The binder covers a mostly helical patch on ribose-phosphate pyrophosphokinase from Sphingosinicellaceae. Glycine and alanine residues along one helix form the middle of this surface, with phenylalanines, leucines and several polar side chains around them.

Target sequence: MDELEAYLIAAAKVRESVTYGEVFAAFGLPFQRFQVGALCAALDSVDQVQRGKDRPELAVLVVRGSDRLPGQGWWLSKHPAQAEWTGPFVGPAAAAYVRDIQRRTFDWWETADADG

The starting design was a 69-residue minibinder that met this patch mainly through its first and third helices.

Starting sequence: SDGLTQEEIEAEVFDFMIRNARRLADMSVEEIQALVRGFKREGTKLAIQIAENLELFLLLIKKVPLPNQ

Folding the sequences together gives this model.
Amino acid sequence: MDELEAYLIAAAKVRESVTYGEVFAAFGLPFQRFQVGALCAALDSVDQVQRGKDRPELAVLVVRGSDRLPGQGWWLSKHPAQAEWTGPFVGPAAAAYVRDIQRRTFDWWETADADG
Amino acid sequence: SDGLTQEEIEAEVFDFMIRNARRLADMSVEEIQALVRGFKREGTKLAIQIAENLELFLLLIKKVPLPNQ
């Protein structure tokens, strides 16, 4: 937990998203598509910790290399009870939605980092 | 069974992990390791890949090293 969380906090502090492959590489793991589910489940756990501390989410920072948008696991975790996003999971509208969430996370950590 | 393409296996493994993410976060290491053993015993390609994803979840969240390989 702490290592994945710390990795994503470090990315947030420099205002950068990271790819699924980069996360696997940071943990010394080969990237294979069948393993993305494990990472998505782990990211859900990381975000439960952020919510418990009243921090913005970190999972939104993990993106595909091809289009720099989160994978299906992120979109589905936002889908069920609230129906907040009803658009496609790719394309300009999706990108604007994701960038806004990422910007809030980046701004939060920039403020926290400037204070200390 | 072996009738699934690799893409179909990947989709089913993904669906398993996403459906169970919150449950897995609340389970003990020992409970998840019991699931791993059960899937490895089943031995299908799908079951093996689910077991491997559970081992990765243990590494990423519970700091349990991957099996010695």

All the structures and binding effects described here were computed, and none was measured. Each mutant was built from the current lead, meaning the best design up to that point, and was compared with it.

## Mutant 1: V13→H/A21→S

For V13→H/A21→S, the predicted call was worse binding. Both changes lay in the binder's first helix. V13 had only grazed target F34, whereas H13 rested against it and hydrogen-bonded to its backbone. S21 kept alanine's contacts with target A41 and D44 and added a hydrogen bond to D44. Meanwhile, binder E10 lost contact with target F34. Polar groups give up water when they enter an interface, and the new bonds may not have repaid that cost. Neither change was kept.

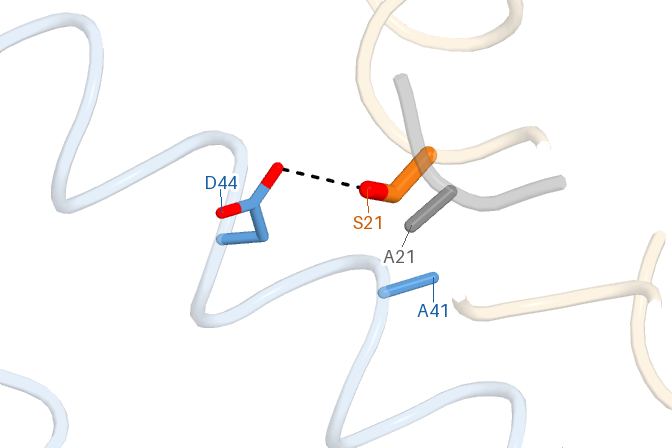
A21→S beside target A41 and D44, with the old side chain in gray, the new one in orange and target residues in blue. Dashes in these pictures mark polar contacts in a single prediction; only those that persist from model to model count as bonds in the text.

## Mutant 2: M17→Q/L59→Y

In silico, M17→Q/L59→Y lowered affinity sharply. In the starting design, M17 of the first helix lay across target G37, A38 and A41, while L59 of the third touched target L29. The mutant could not be placed reliably on the target. Glutamine's amide may have been a poor match for such a nonpolar surface, but the larger tyrosine could also have been responsible. The starting design remained the current lead.

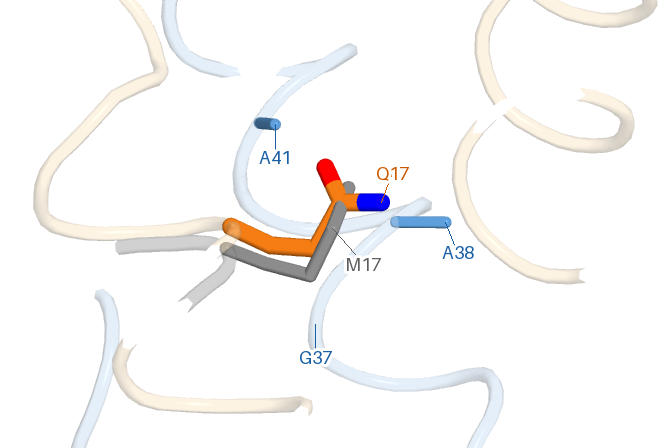
M17→Q with target G37, A38 and A41.

## Mutant 3: N53→L

Against the current lead, the computed binding outcome for N53→L was a loss. N53, in the third helix, had touched target A38 and hydrogen-bonded to the backbone of target F34 and A38. Leucine spread across target F34, Q35, G37 and A38, but its side chain could form no hydrogen bonds, and binder Q49 lost contact with target F34. Broader nonpolar contact was apparently a poor trade for a compact polar group here, and asparagine stayed.

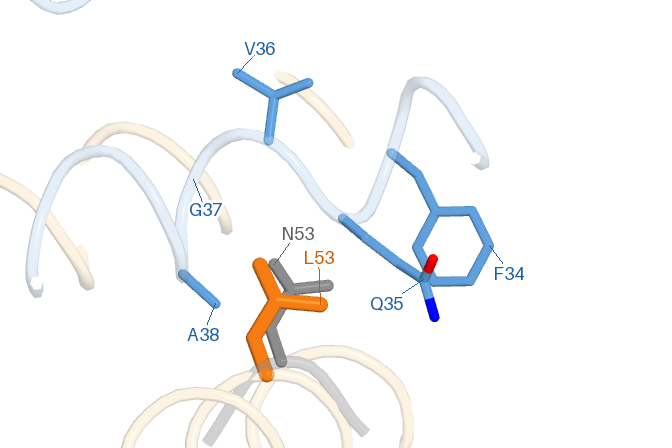
N53→L alongside the target stretch from F34 to A38.

## Mutant 4: E10→I/N53→M

The modelled interaction between the target and the E10→I/N53→M mutant suffered badly. E10, in the first helix, had rested against target F34, whose backbone was also a hydrogen-bonding partner of binder N53. No dependable structure emerged to show the new contacts. Methionine resembled the earlier leucine in removing polarity from position 53, although its effect could not be separated from that of isoleucine. Both changes were dropped.

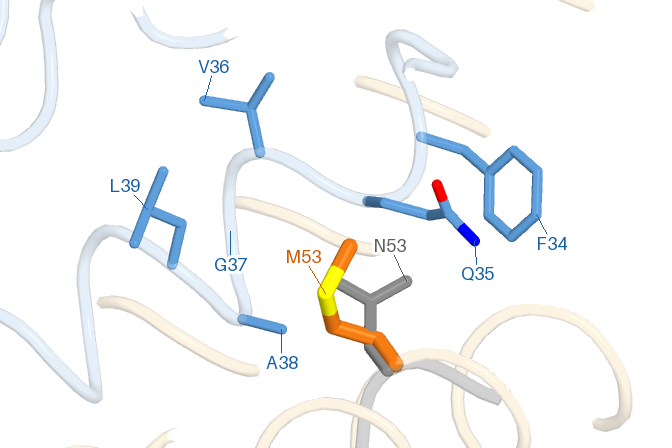
N53→M, laid onto the earlier design's pose, with target residues F34 to L39.

## Mutant 5: M17→F/I61→A

What M17→F/I61→A did, basically, was boost predicted binding. F17 covered the same target residues as methionine had: G37, A38 and A41. In the third helix, A61 still touched target A42 but no longer reached S45. Elsewhere, binder N53 lost its hydrogen bonds to the target backbone, and binder L56 lost contact with target L29.

These contacts alone did not explain the gain. A rigid aromatic ring may lie well on the flat surface that glycine and alanine provide, or the smaller residue at position 61 may have eased the fit. Neither change was tested alone, and they went forward together in the new current lead.

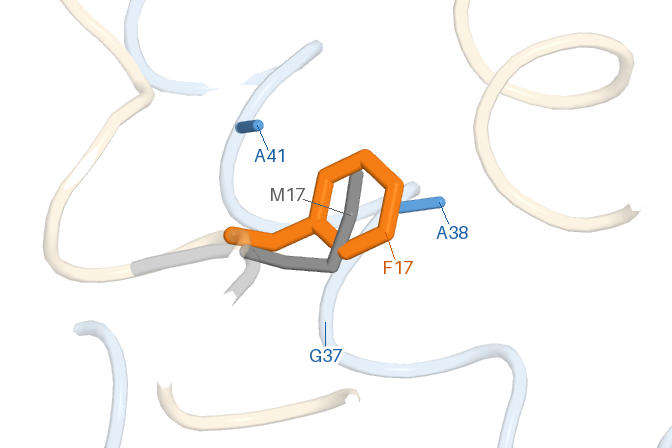
M17→F with target G37, A38 and A41.

## Mutant 6: A21→Q

Applied to this binder, A21→Q was predicted to be about neutral for binding. Glutamine touched target A41 and D44 from the first helix, just as alanine had. The position seemed to have room for a longer, polar side chain without getting much from it, so alanine was retained.

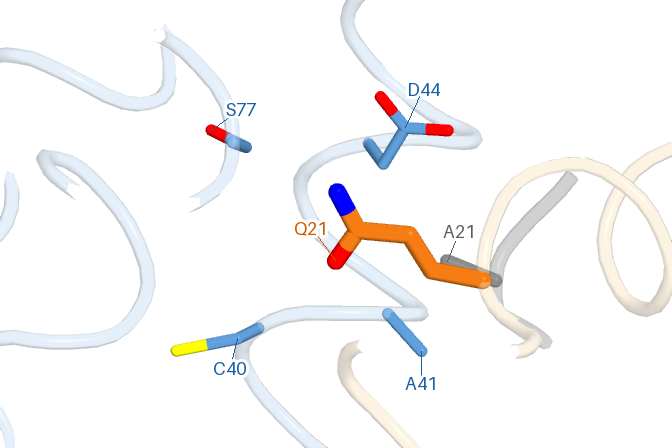
A21→Q among target C40, A41, D44 and S77.

## Mutant 7: L56→T

The computed call on L56→T was worse binding. From the third helix, leucine had reached target F24, Q35 and A38, of which threonine kept only A38. Binder L60 picked up a contact with target L29, evidently without making up the difference. Threonine is shorter and more polar than leucine, and it probably left this part of the interface underfilled. The current lead kept L56.

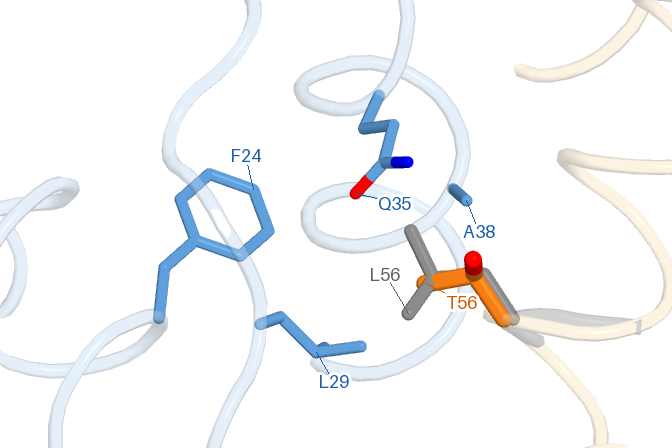
L56→T with target F24, L29, Q35 and A38.

## Mutant 8: N53→I/K63→Y

In silico, N53→I/K63→Y greatly reduced affinity for the target. In the current lead, N53 sat against target F34, Q35 and A38. K63, in the loop after the third helix, hydrogen-bonded to the backbone of target M1 and touched target D2. The mutant's placement was too uncertain to interpret. Isoleucine may have suited position 53 poorly, and tyrosine removed a positive charge near the target's acidic N-terminal stretch. Either could have mattered, and neither was kept.

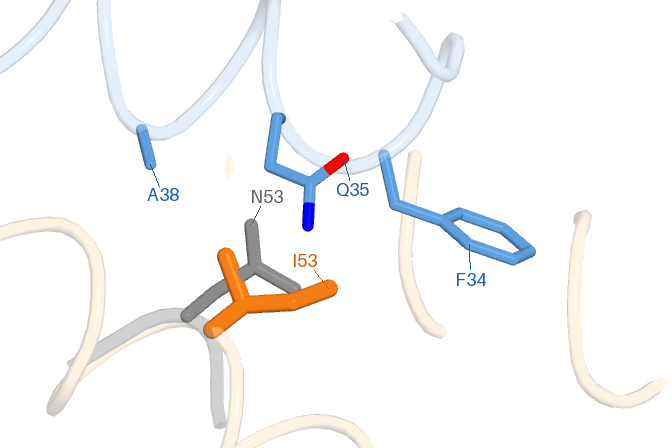
N53→I beside target F34, Q35 and A38.

## Mutant 9: L60→G

The predicted binding outcome for L60→G, relative to the current lead, was a heavy loss. L60 had extended from the third helix into a hydrophobic cluster formed by target F27, L39 and A42. With glycine there, no convincing bound arrangement was found. Removing the side chain would be expected to leave the cluster uncovered, and glycine's flexibility may also have weakened the helix. The change was discarded.

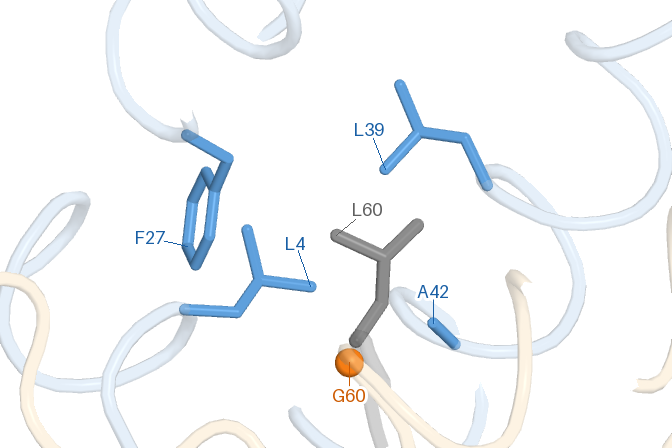
L60→G, overlaid on the earlier design's pose, with target L4, F27, L39 and A42.

## Mutant 10: L60→Q

The computed interaction between the target and the L60→Q mutant suffered severely, and again the complex could not be modelled with confidence. Glutamine is close to leucine in size and is comfortable in a helix, but it would present an amide to target F27, L39 and A42. Taken with the glycine result, this suggested that position 60 needed bulk that was also hydrophobic. Leucine stayed.

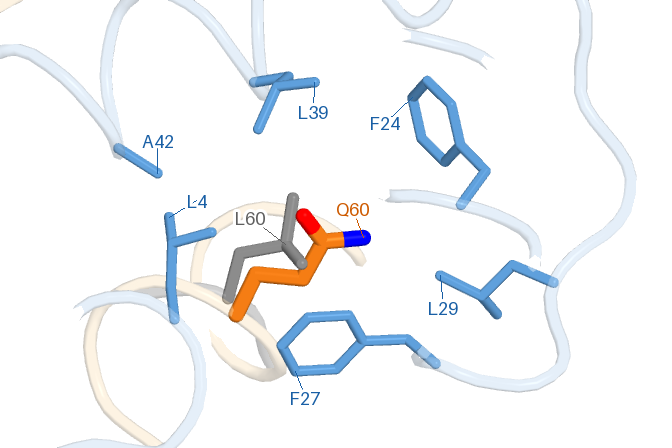
L60→Q, placed on the earlier design's pose, with target residues including F27, L39 and A42.

## Mutant 11: A25→V/N53→H

What A25→V/N53→H did was cut predicted binding steeply. In the first helix, A25 had only brushed target S45 and Q48, and valine made fuller contact with S45. H53 hydrogen-bonded to the backbone of target F34 and touched F34 and Q35, but lacked asparagine's contact with A38. Binder L60 also lost target A42.

One or both of the larger side chains may have propped the binder away from the surface. Whatever the cause, a hydrogen bond from position 53 was not enough to offset it, and the pair was rejected.

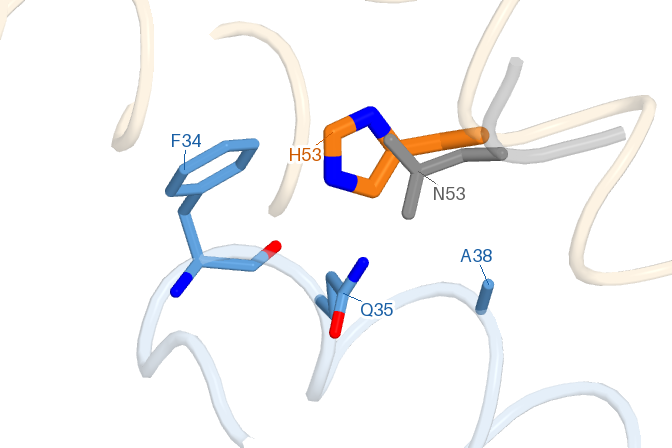
N53→H with target F34, Q35 and A38.

## Mutant 12: N53→F

Applied to the current lead, N53→F was predicted to be highly detrimental to binding. Asparagine had fitted against target F34, Q35 and A38, whereas the phenylalanine version gave no trustworthy complex. Because this change came alone, the loss could be assigned to position 53. A plausible reading was that a large ring had too little room so near the target backbone. It was not carried forward.

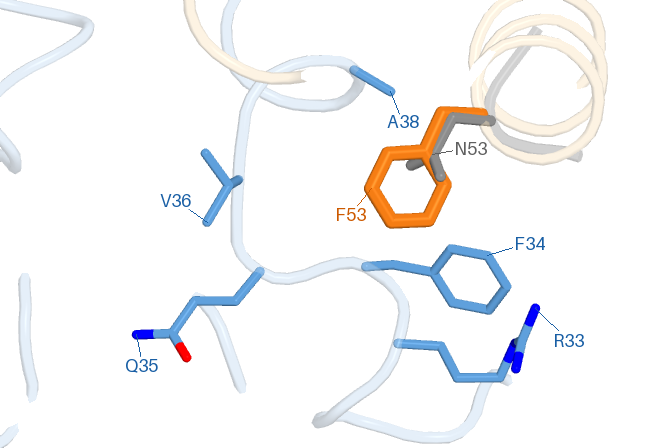
N53→F near target R33, F34, Q35, V36 and A38.

## Mutant 13: F14→S

For F14→S, the modelled call was far worse binding. F14, in the first helix, had spanned target G37 and G73. Serine reached neither and only skimmed target F34, while binder L60 lost contact with target A42. Glycines have no side chain to extend toward a partner, so the binder probably had to supply the bulk that filled this space. F14 was retained.

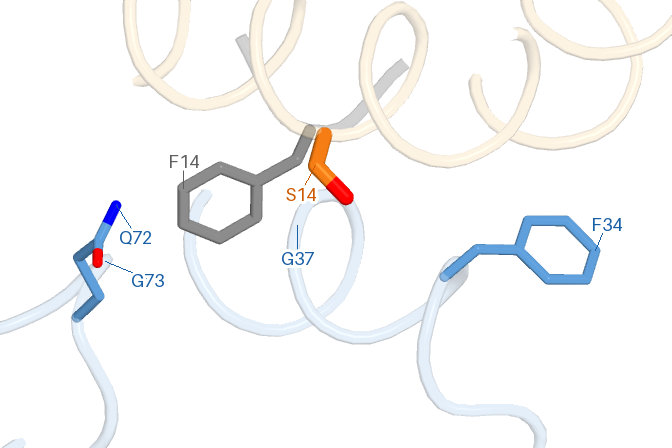
F14→S with target F34, G37, Q72 and G73.

## Mutant 14: A25→H/N53→E

In silico, A25→H/N53→E weakened affinity by a wide margin. A25 had been at the fringe of target S45 and Q48, and N53 against target F34, Q35 and A38. Where their replacements sat could not be established. Glutamate would bring extra length and a negative charge close to the target backbone, while histidine might crowd position 25. The pair did not distinguish these possibilities, and the current lead stood.

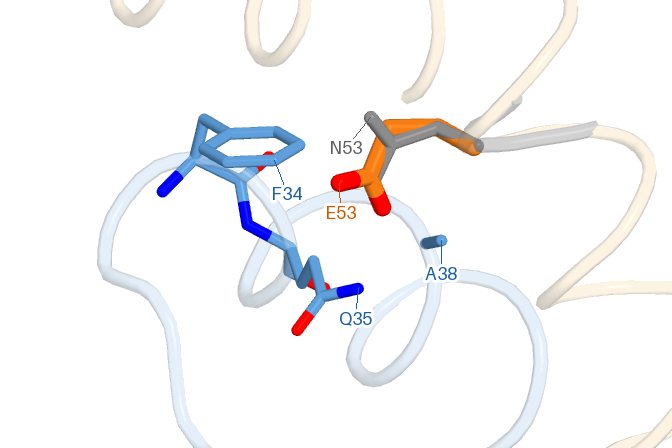
N53→E, laid onto the earlier design's pose, beside target F34, Q35 and A38.

## Mutant 15: F17→Y/A61→M

Compared with the current lead, the expected binding outcome for F17→Y/A61→M was a large loss. F17 had covered target G37, A38 and A41, and A61 had touched target A42. The mutant had no reliable position on the target. Tyrosine's hydroxyl may have lacked space or a partner on that nonpolar surface, or methionine may have been too long for position 61. Both changes were set aside.

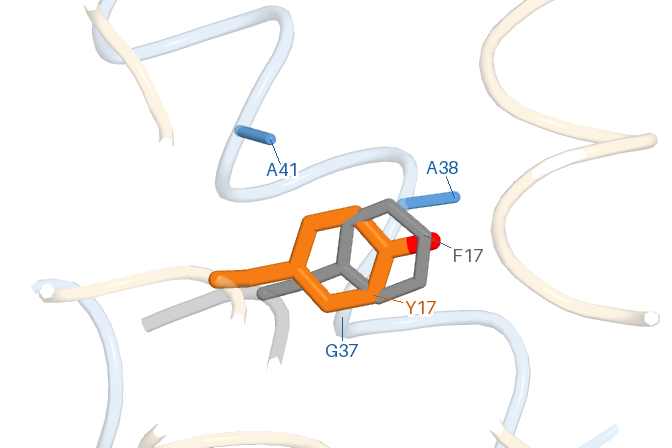
F17→Y with target G37, A38 and A41.

## Mutant 16: F57→Y

The predicted interaction with the target benefited from F57→Y. In the third helix, tyrosine lay against target A41 and A42 as phenylalanine had, while binder N53 lost its contact with target A38. No hydrogen bond from the new hydroxyl to the target appeared, so the contacts left the improvement unexplained. Y57 joined F17 and A61 in the current lead.

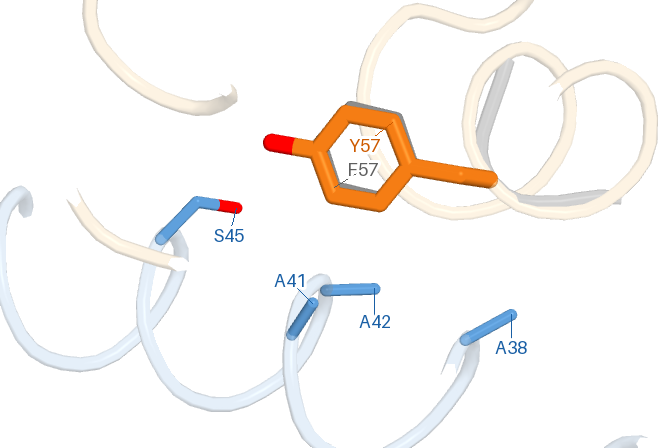
F57→Y alongside target A38, A41, A42 and S45.

## Mutant 17: F14→H

In essence, F14→H reduced computed binding drastically. In the current lead, F14 touched target G37, Q72 and G73. Histidine held on to G37 alone, although binder N53 regained contact with target A38. As with serine, the reach to target G73 was gone, suggesting that a smaller, more polar ring could not replace phenylalanine as a bridge between these parts of the target. The change was dropped.

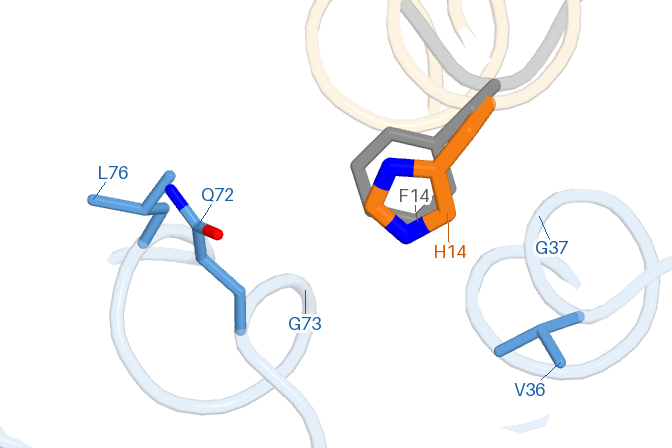
F14→H among target V36, G37, Q72, G73 and L76.

## Mutant 18: N53→S

Applied to this binder, N53→S was predicted to be beneficial for binding. By this stage asparagine touched only target Q35, and serine exchanged that contact for a hydrogen bond to the backbone of target F34. Binder E10 gained target R33, while binder A21 lost target D44 and binder L56 lost target A38.

Serine's short side chain may have allowed a backbone hydrogen bond without crowding. That would fit the losses with leucine and phenylalanine, as well as those of the paired mutants carrying methionine, isoleucine, histidine or glutamate here. S53 was kept.

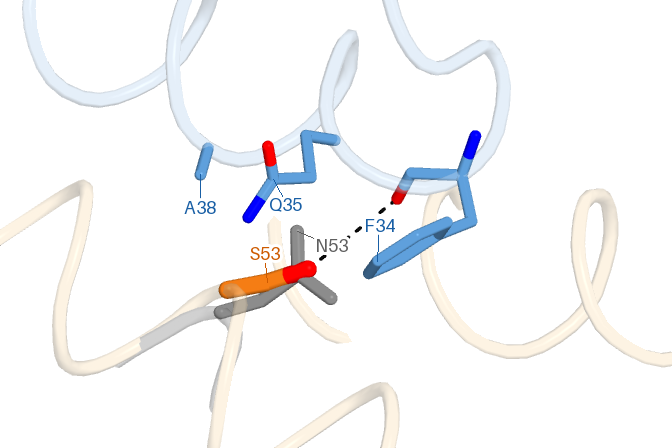
N53→S with target F34, Q35 and A38.

## The resulting design

The best design overall was mutant 18, which carried M17→F/N53→S/F57→Y/I61→A relative to the start. It was predicted to bind far better than the starting design, and its interface was modelled with confidence.

Final sequence: SDGLTQEEIEAEVFDFFIRNARRLADMSVEEIQALVRGFKREGTKLAIQIAESLELYLLLAKKVPLPNQ

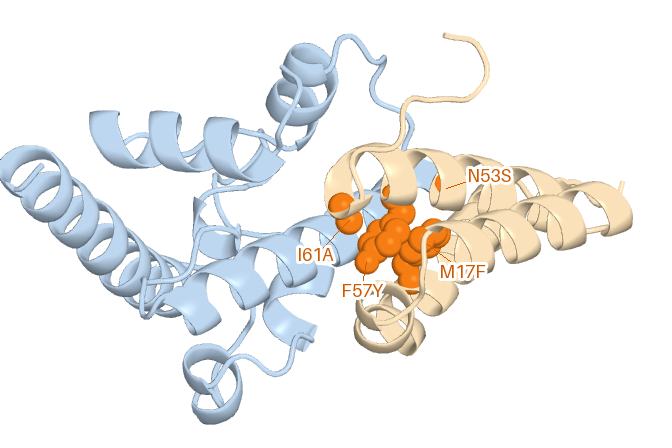
The whole final complex, with the target in pale blue, the binder in pale orange and the side chains that differ from the start as orange spheres.

## What this target wants from a binder

The predictions favored aromatic side chains over the target's glycines and alanines. Binder F14 bridged target G37 to Q72 and G73, and tyrosine was preferred to phenylalanine at binder position 57, over target A41 and A42. Binder F17, over target G37, A38 and A41, was favored together with a small alanine at position 61, though their separate contributions remained unknown.

Beside that flat surface, the predictions favored leucines, with binder L56 against target F24 and Q35, and binder L60 against target F27, L39 and A42. Binder position 53 did best with a small polar serine able to hydrogen-bond to the backbone of target F34, while position 21 accepted either alanine or glutamine.

The changes to avoid, by these predictions, were smaller or more polar residues at binder positions 14, 56 and 60, and bulky or hydrophobic ones at 53. An added hydrogen bond did not by itself signal better predicted binding, and seemed to help only when the surrounding side chains also fitted the surface.